# Side-chain swaps in a nanobody against a Rickettsia DUF1543 protein

This site asks a binder to cover nonpolar side chains, satisfy backbone polar groups along a strand, and accommodate both acidic and basic residues, all within one footprint. It belongs to a DUF1543 domain-containing protein from an unclassified Rickettsia, and the sequence may represent a single domain. All structures and outcomes described here came from computational prediction, and none from experiment.

Target sequence: MKFFENQNNNKPKLFIFYLGGKIEKCNIEIHDVIFVVGQTDIEIANKIKEKWIGSIKSLHIDSWFMIENVDGFEIEVNQDKIKSTSNNLFLLI

Starting nanobody (VHH): QVQLQESGGGLVQAGGSLRLSCAASGSVENFQLMTWYRQAPGKQREWVATMSSRGTAGYASSVEGRFTLSRDNAKNTVYLQMNSLKPEDTAVYYCNLLYYLEAYWGQGTQVTVSS

Co-folded model of the target and the binder:
Amino acid sequence: MKFFENQNNNKPKLFIFYLGGKIEKCNIEIHDVIFVVGQTDIEIANKIKEKWIGSIKSLHIDSWFMIENVDGFEIEVNQDKIKSTSNNLFLLI
Amino acid sequence: QVQLQESGGGLVQAGGSLRLSCAASGSVENFQLMTWYRQAPGKQREWVATMSSRGTAGYASSVEGRFTLSRDNAKNTVYLQMNSLKPEDTAVYYCNLLYYLEAYWGQGTQVTVSS
């Protein structure tokens, strides 16, 4: 089952998730913002699990967005992975 | 362990409205996402709408402005209000729950929109 799939576009999509929850032994709620690229709900759920530093039991998603346009520019996910030996600096938008 | 039951489907004329319900059996105190998908005969299952646990909703472009997600926390139920229905909305509608980052599925409810 593919998350956010439509008939005309099978490309992976860029998502932002605003996460909240608790870390073990911390009485204060924490929040984080993560960026996830994925096509399926299982793939996206696995990447949230990898990036979330708190307990899964306490995890809630406060908001989320699929990022397709920024400042009037279309954003697409390049399916080629960035090589680890690249010395380019990227600004995530 | 978590079981989902969709309801509210049926036959409706174009331009009409239906409200689908997705009720969770058991305790689902802290789900992450709830999603509606639909599948028409001979087509791939497609995303319709997703709501986060704190109420942020997103919609496929084909339904945006016509469909609205809402939830009733006391009843452990999420609703999909479908207005201005079109024959192309005809499908089996499935709810999906991401709970403790695991996916759970209902059995589906049929929506048929006649022209």
């Amino acid at each position: 089952m593919k998350f956010f799939e439509n008939q005309n576009n099978n490309k992976p999509k860029l998502f932002i998730f605003y996460l909240g929850g608790k870390i073990e032994k911390c009485n204060i709620e924490i929040h984080d913002v993560i960026f996830v690229v994925g096509q399926t709900d299982i793939e996206i759920a696995n990447k949230i699990k990898e990036k979330w530093i708190g307990s899964i039991k306490s995890l809630h998603i406060d908001s989320w967005f699929m990022i397709e346009n920024v400042d009037g520019f279309e954003i697409e996910v390049n399916q080629d992975k960035i090589k680890s030996t690249s010395n380019n600096l990227f600004l995530l938008i | 362990q978590v079981q989902l039951q969709e309801s509210g489907g049926g036959l409706v004329q174009a331009g009409g409205s239906l409200r689908l319900s997705c009720a969770a059996s058991g305790s689902v105190e802290n789900f992450q996402l709830m999603t509606w998908y639909r599948q028409a005969p001979g087509k791939q299952r497609e995303w319709v709408a997703t709501m986060s646990s704190r109420g942020t909703a997103g919609y496929a472009s084909s339904v945006e402005g016509r469909f609205t997600l809402s939830r009733d926390n006391a009843k452990n139920t999420v609703y999909l209000q479908m207005n201005s229905l079109k024959p192309e909305d005809t499908a089996v509608y499935y709810c999906n729950l991401l709970y403790y980052l695991e996916a759970y599925w209902g059995q589906g409810t049929q929506v048929t929109v006649s022209s």

Residues are numbered sequentially along each chain, without an antibody numbering scheme. In the starting model, the nanobody's CDR2 lay along target strand residues H60 to W64, its CDR1 reached target L59 and I61, and its CDR3 met the helical face bearing A45, I48 and K49. Every swap was made in the nanobody. Each candidate was compared with the parent sequence, meaning the leading design at that point.

## CDR2 at the target strand

S52→G was expected to reduce affinity. This CDR2 serine had hydrogen-bonded to the backbone of target I61 and rested against that residue, whereas glycine only grazed I61 and W64. Binder S53 moved against target H60 and I61, but binder R54 lost its backbone bond to I61 and binder T56 its packing with W64. The serine hydroxyl probably helped hold the loop on the strand.

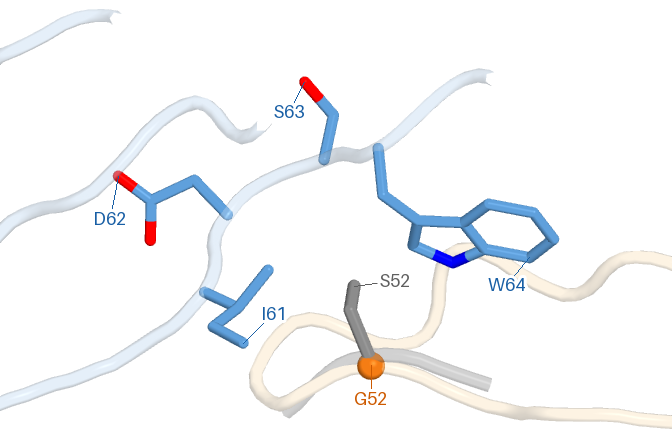
S52→G beside target I61, D62, S63 and W64, with the old side chain in gray, the new one in orange and target residues in blue. Only one of the repeated predictions is pictured each time, with dashes for its possible hydrogen bonds; the text follows the consensus of the predictions, so the two can differ.

S52→N scored about level with the parent sequence and was not adopted. Asparagine kept the bond to the I61 backbone and leaned on target W64 instead of I61. Contacts elsewhere were traded: binder S53 and R54 lost their bonds to I61, for example, while binder W105 gained one to target D41. Another compact hydrogen-bonding side chain could apparently stand in for serine.

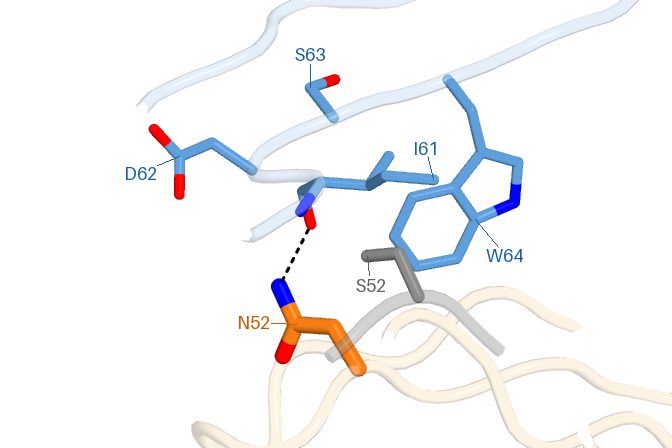
S52→N with target I61, D62, S63 and W64.

## The helical face and the W64 patch

T35→V, in CDR1, scored below the parent sequence. Threonine had made no consistent target contact, and valine merely brushed target D41. Replacing a hydroxyl with a methyl group near a carboxylate may have been unfavorable, but the contacts offered no clear explanation.

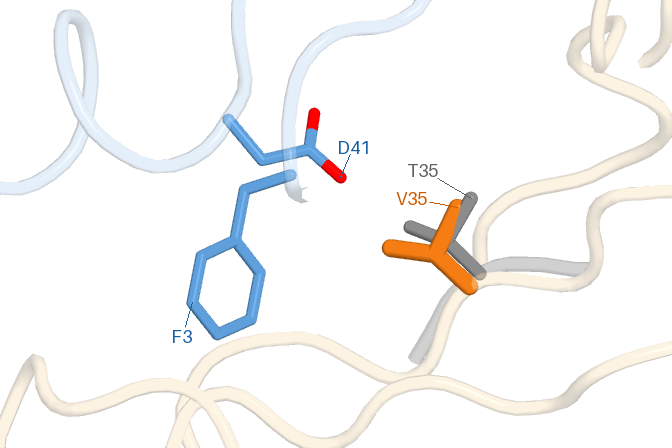
T35→V with target F3 and D41.

The CDR3 pair Y100→R/L101→G was expected to lower affinity. Arginine still lay against target K57, as tyrosine had, but brought like charges together. Glycine made a backbone hydrogen bond to target K49 while giving up leucine's packing with I48, K49, I56 and L59. Binder S53 and R54 also lost their bonds to I61. Both repulsion and lost hydrophobic burial were plausible causes, and this candidate could not separate them.

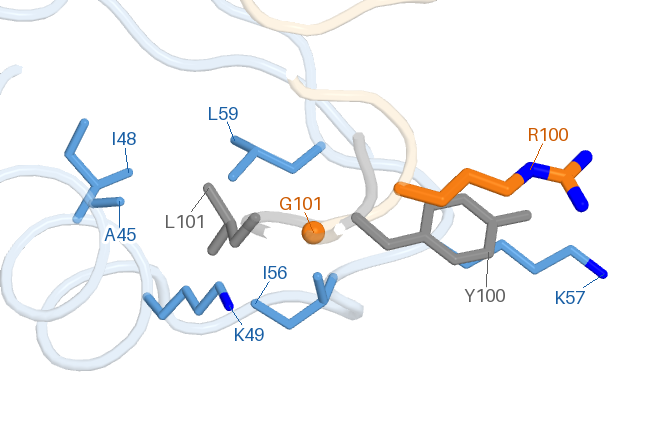
Y100→R/L101→G with target A45, I48, K49, I56, K57 and L59.

G58→V scored far below the parent sequence. The CDR2 glycine had sat just within reach of target W64, and with valine the complex could not be modelled reliably. A branched side chain may have crowded the tryptophan or strained the binder's backbone.

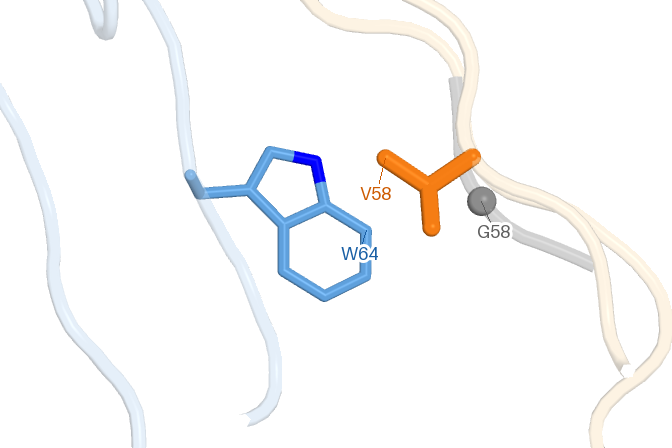
G58→V with target W64.

For S52→G/T56→I, the prediction was reduced affinity. Glycine again lacked the bond to target I61. In CDR2, T56 had bonded to the backbones of target D62 and W64 and nestled against S63 and W64, but isoleucine only skimmed D62. Binder L98 also lost its hold on target A45. Both swaps removed a hydroxyl facing the strand, although S52→G had been unfavorable alone, so the isoleucine's share remained uncertain.

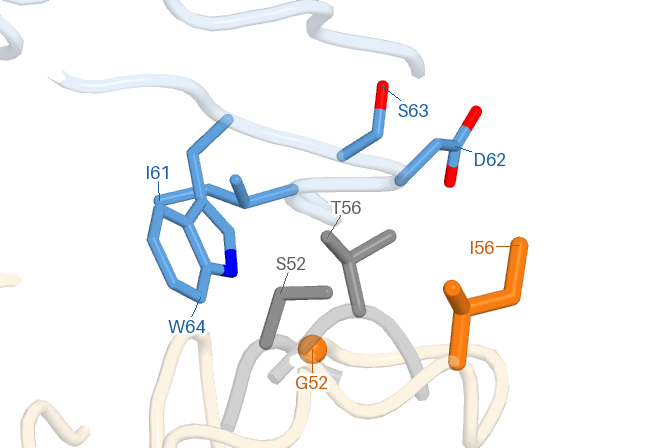
S52→G/T56→I with target I61, D62, S63 and W64.

L98→F was expected to reduce affinity sharply. The CDR3 leucine had fitted against A45 on the target helix, and the phenylalanine candidate had no dependable binding geometry. Since both side chains are hydrophobic, the likely problem was the size and rigidity of the ring.

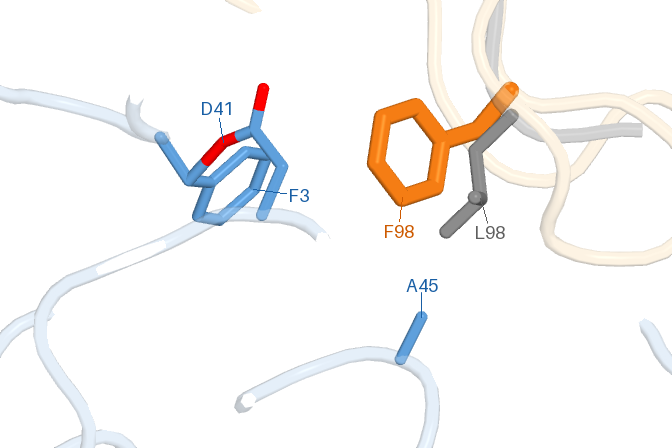
L98→F with target F3, D41 and A45.

S52→R/Y100→D also fell far below the parent sequence, with no trustworthy placement on the target. It replaced the small serine at target I61 with a long cation, and the tyrosine at target K57 with a short acid. Crowding at the strand was a reasonable suspicion, but neither swap was tested alone.

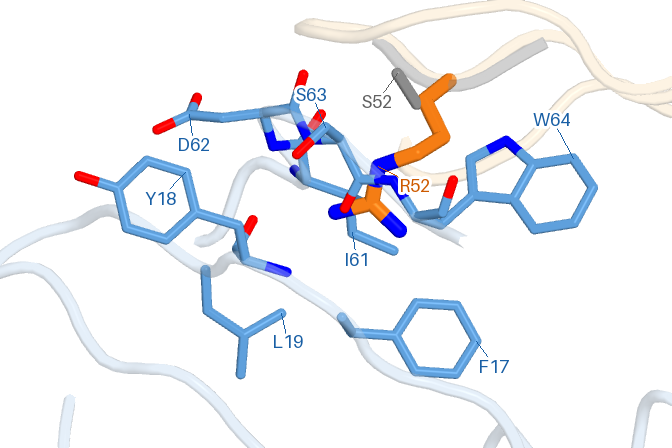
S52→R, from the S52→R/Y100→D candidate laid onto the parent's pose, with target F17, Y18, L19 and I61 to W64.

## Around I61 and W64

T56→S was expected to enhance affinity, and the candidate became the parent sequence. Serine kept the contact with target S63 and the main-chain bond to W64, while its hydroxyl bonded to the backbone of W64 rather than D62. Packing against W64 was lost, as were the bonds from binder S53 and R54 to I61. Dropping the methyl group may have let the hydroxyl sit more comfortably, though the contacts alone did not account for the gain.

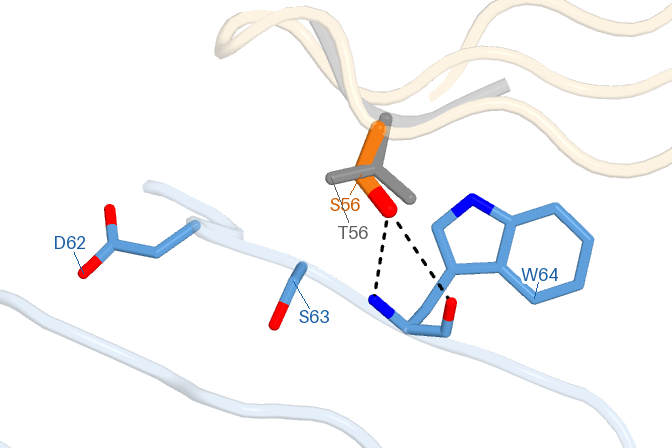
T56→S with target D62, S63 and W64.

L33→T scored far below this new parent. The CDR1 leucine had covered target I61, and with threonine no reliable complex emerged. The shorter, more polar side chain probably left a hydrophobic part of the interface unfilled.

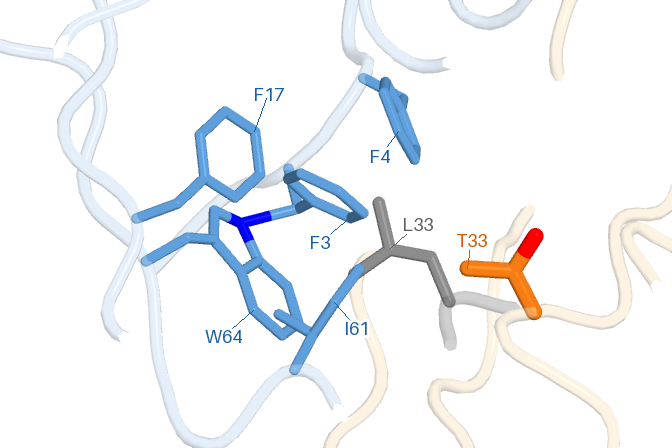
L33→T with target F3, F4, F17, I61 and W64.

S53→W, in CDR2, was expected to reduce affinity. Serine now only lightly touched target H60 and I61, and tryptophan found no lasting contact, although binder L33 gained one with target F17. The ring seemed to add bulk without burying anything.

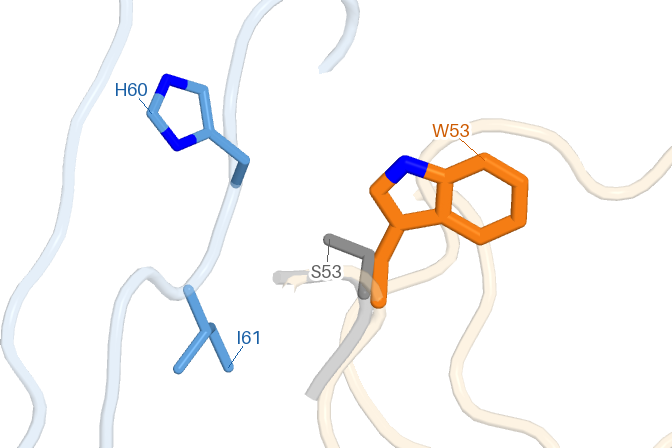
S53→W with target H60 and I61.

At the adjacent position, S52→W brought a large drop in predicted affinity and left the binding arrangement unresolved. Tryptophan replaced the hydroxyl that had bonded to the target I61 backbone. Together with the glycine and asparagine results, this suggested a confined position that needed a small polar group.

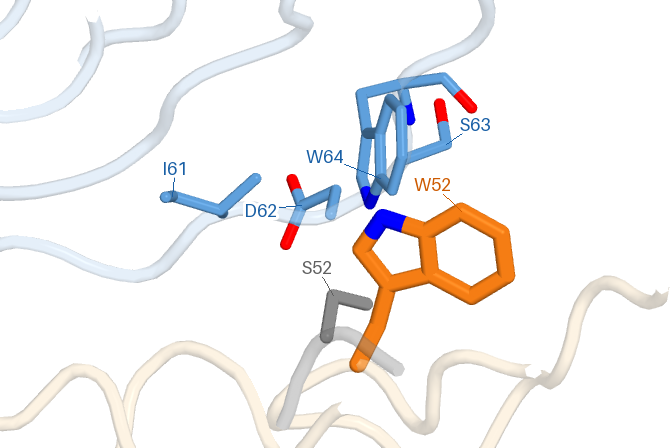
S52→W with target I61, D62, S63 and W64.

## The rim near K57 and H60

Y100→S left expected affinity essentially unchanged and was not carried forward. Tyrosine's contact with target K57 gave way to a faint one with I56, and binder E102 lost its salt bridge to target K49. Meanwhile, binder L33, R45 and W47 picked up target F3, M1 and F4, respectively. The aromatic ring appeared dispensable, though these new contacts may have masked a cost.

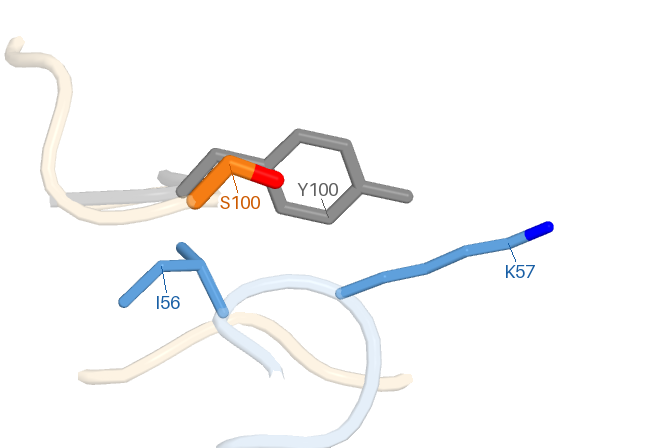
Y100→S with target I56 and K57.

S53→K scored below the parent sequence. Like tryptophan, lysine traded serine's marginal contacts with target H60 and I61 for no stable partner. The same contacts with the target's N-terminus appeared, but binder L98 came away from A45. Neither large side chain at position 53 had engaged the target.

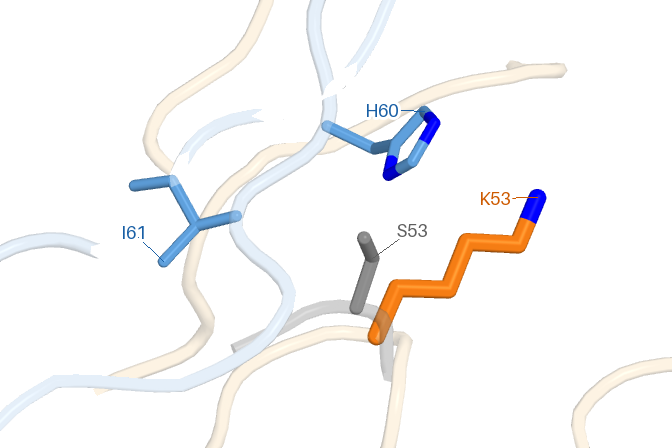
S53→K with target H60 and I61.

## D41 and the flanking loop positions

A103→S, in CDR3, was expected to enhance affinity and joined T56→S in the parent sequence. Alanine had barely reached target D41 and I42, whereas serine hydrogen-bonded to D41. Binder L33 also gained packing with target F17, and binder R54 with I61. The hydroxyl probably gave the carboxylate a partner at little cost in volume.

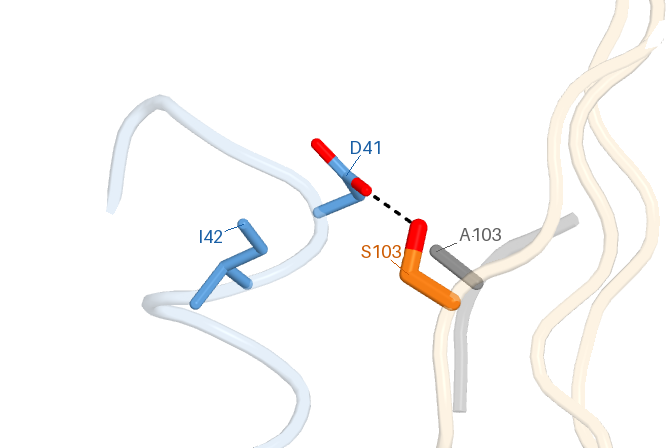
A103→S with target D41 and I42.

S103→K scored far below that updated parent. Lysine lay against target D41 and formed a salt bridge in place of serine's hydrogen bond. However, the new L33 and R54 contacts disappeared, along with a bond from binder N30 to the target K57 backbone. Despite its complementary charge, the long side chain may have pushed the binder out of position.

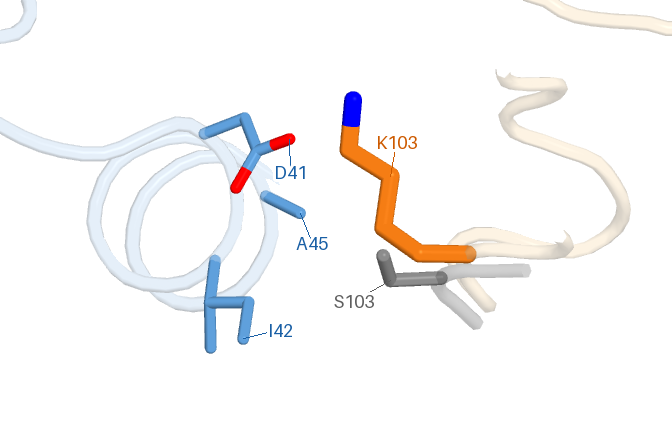
S103→K with target D41, I42 and A45.

S53→G/Y100→E scored above the parent sequence and was retained. Glycine kept only a glancing contact with target I61, having lost serine's with H60. Glutamate stayed at the fringe of target I56 and K57, where tyrosine had packed. Glycine may have relaxed the CDR2 turn, and an acid may have suited the nearby lysine, but no salt bridge to K57 appeared. The contacts did not explain the gain, and neither swap could be credited individually.

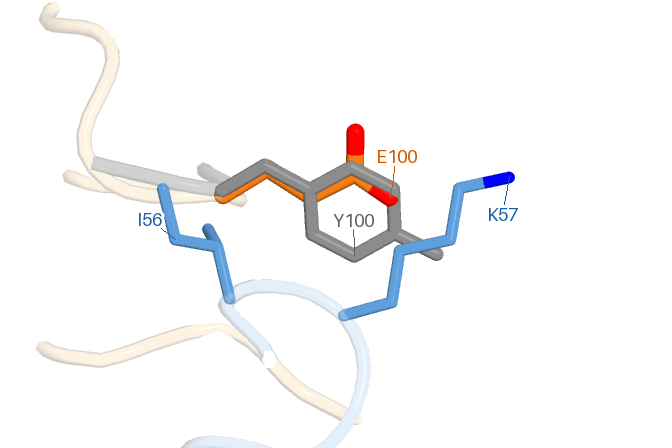
Y100→E, from the S53→G/Y100→E candidate, with target I56 and K57.

## The resulting interface

The best design overall carried S53→G/T56→S/Y100→E/A103→S. It scored far above the starting nanobody, and its interface was modelled with confidence.

Final sequence: QVQLQESGGGLVQAGGSLRLSCAASGSVENFQLMTWYRQAPGKQREWVATMSGRGSAGYASSVEGRFTLSRDNAKNTVYLQMNSLKPEDTAVYYCNLLYELESYWGQGTQVTVSS

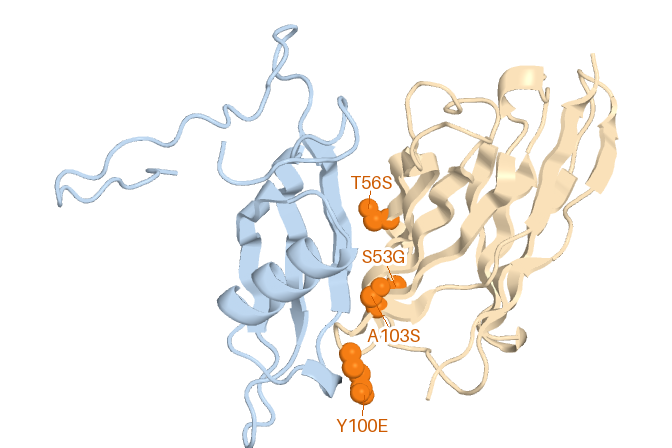
The whole final complex, with the target in pale blue, the binder in pale orange and side chains that differ from the start as orange spheres.

Along the target strand, the predictions favored small polar binder side chains: serine or asparagine at 52 for the I61 backbone, and serine at 56 beside S63 and W64. Binder Q32 bonded to the L59 backbone, R54 paired with H60 and D62, and W47 and T50 covered W64, although none of these was varied.

The hydrophobic contacts favored leucine at binder position 33, against target F17 and I61, and at 98, against A45. Binder L101 covered I48, K49, I56 and L59, next to the salt bridge from binder E102 to K49, but was changed only in a pair. Target D41, also met by binder N96 and W105, favored a short hydrogen-bond donor at 103. Position 100 did not need a ring, and glutamate there was favored together with glycine at 53.

The predictions argued against bulk at binder positions 52, 53, 58 and 103, against removing the polar group at 52, and against phenylalanine at 98, threonine at 33 or valine at 35. Overall, they favored short polar groups at the target's backbone and D41, with closely fitting aliphatic side chains over its nonpolar patches.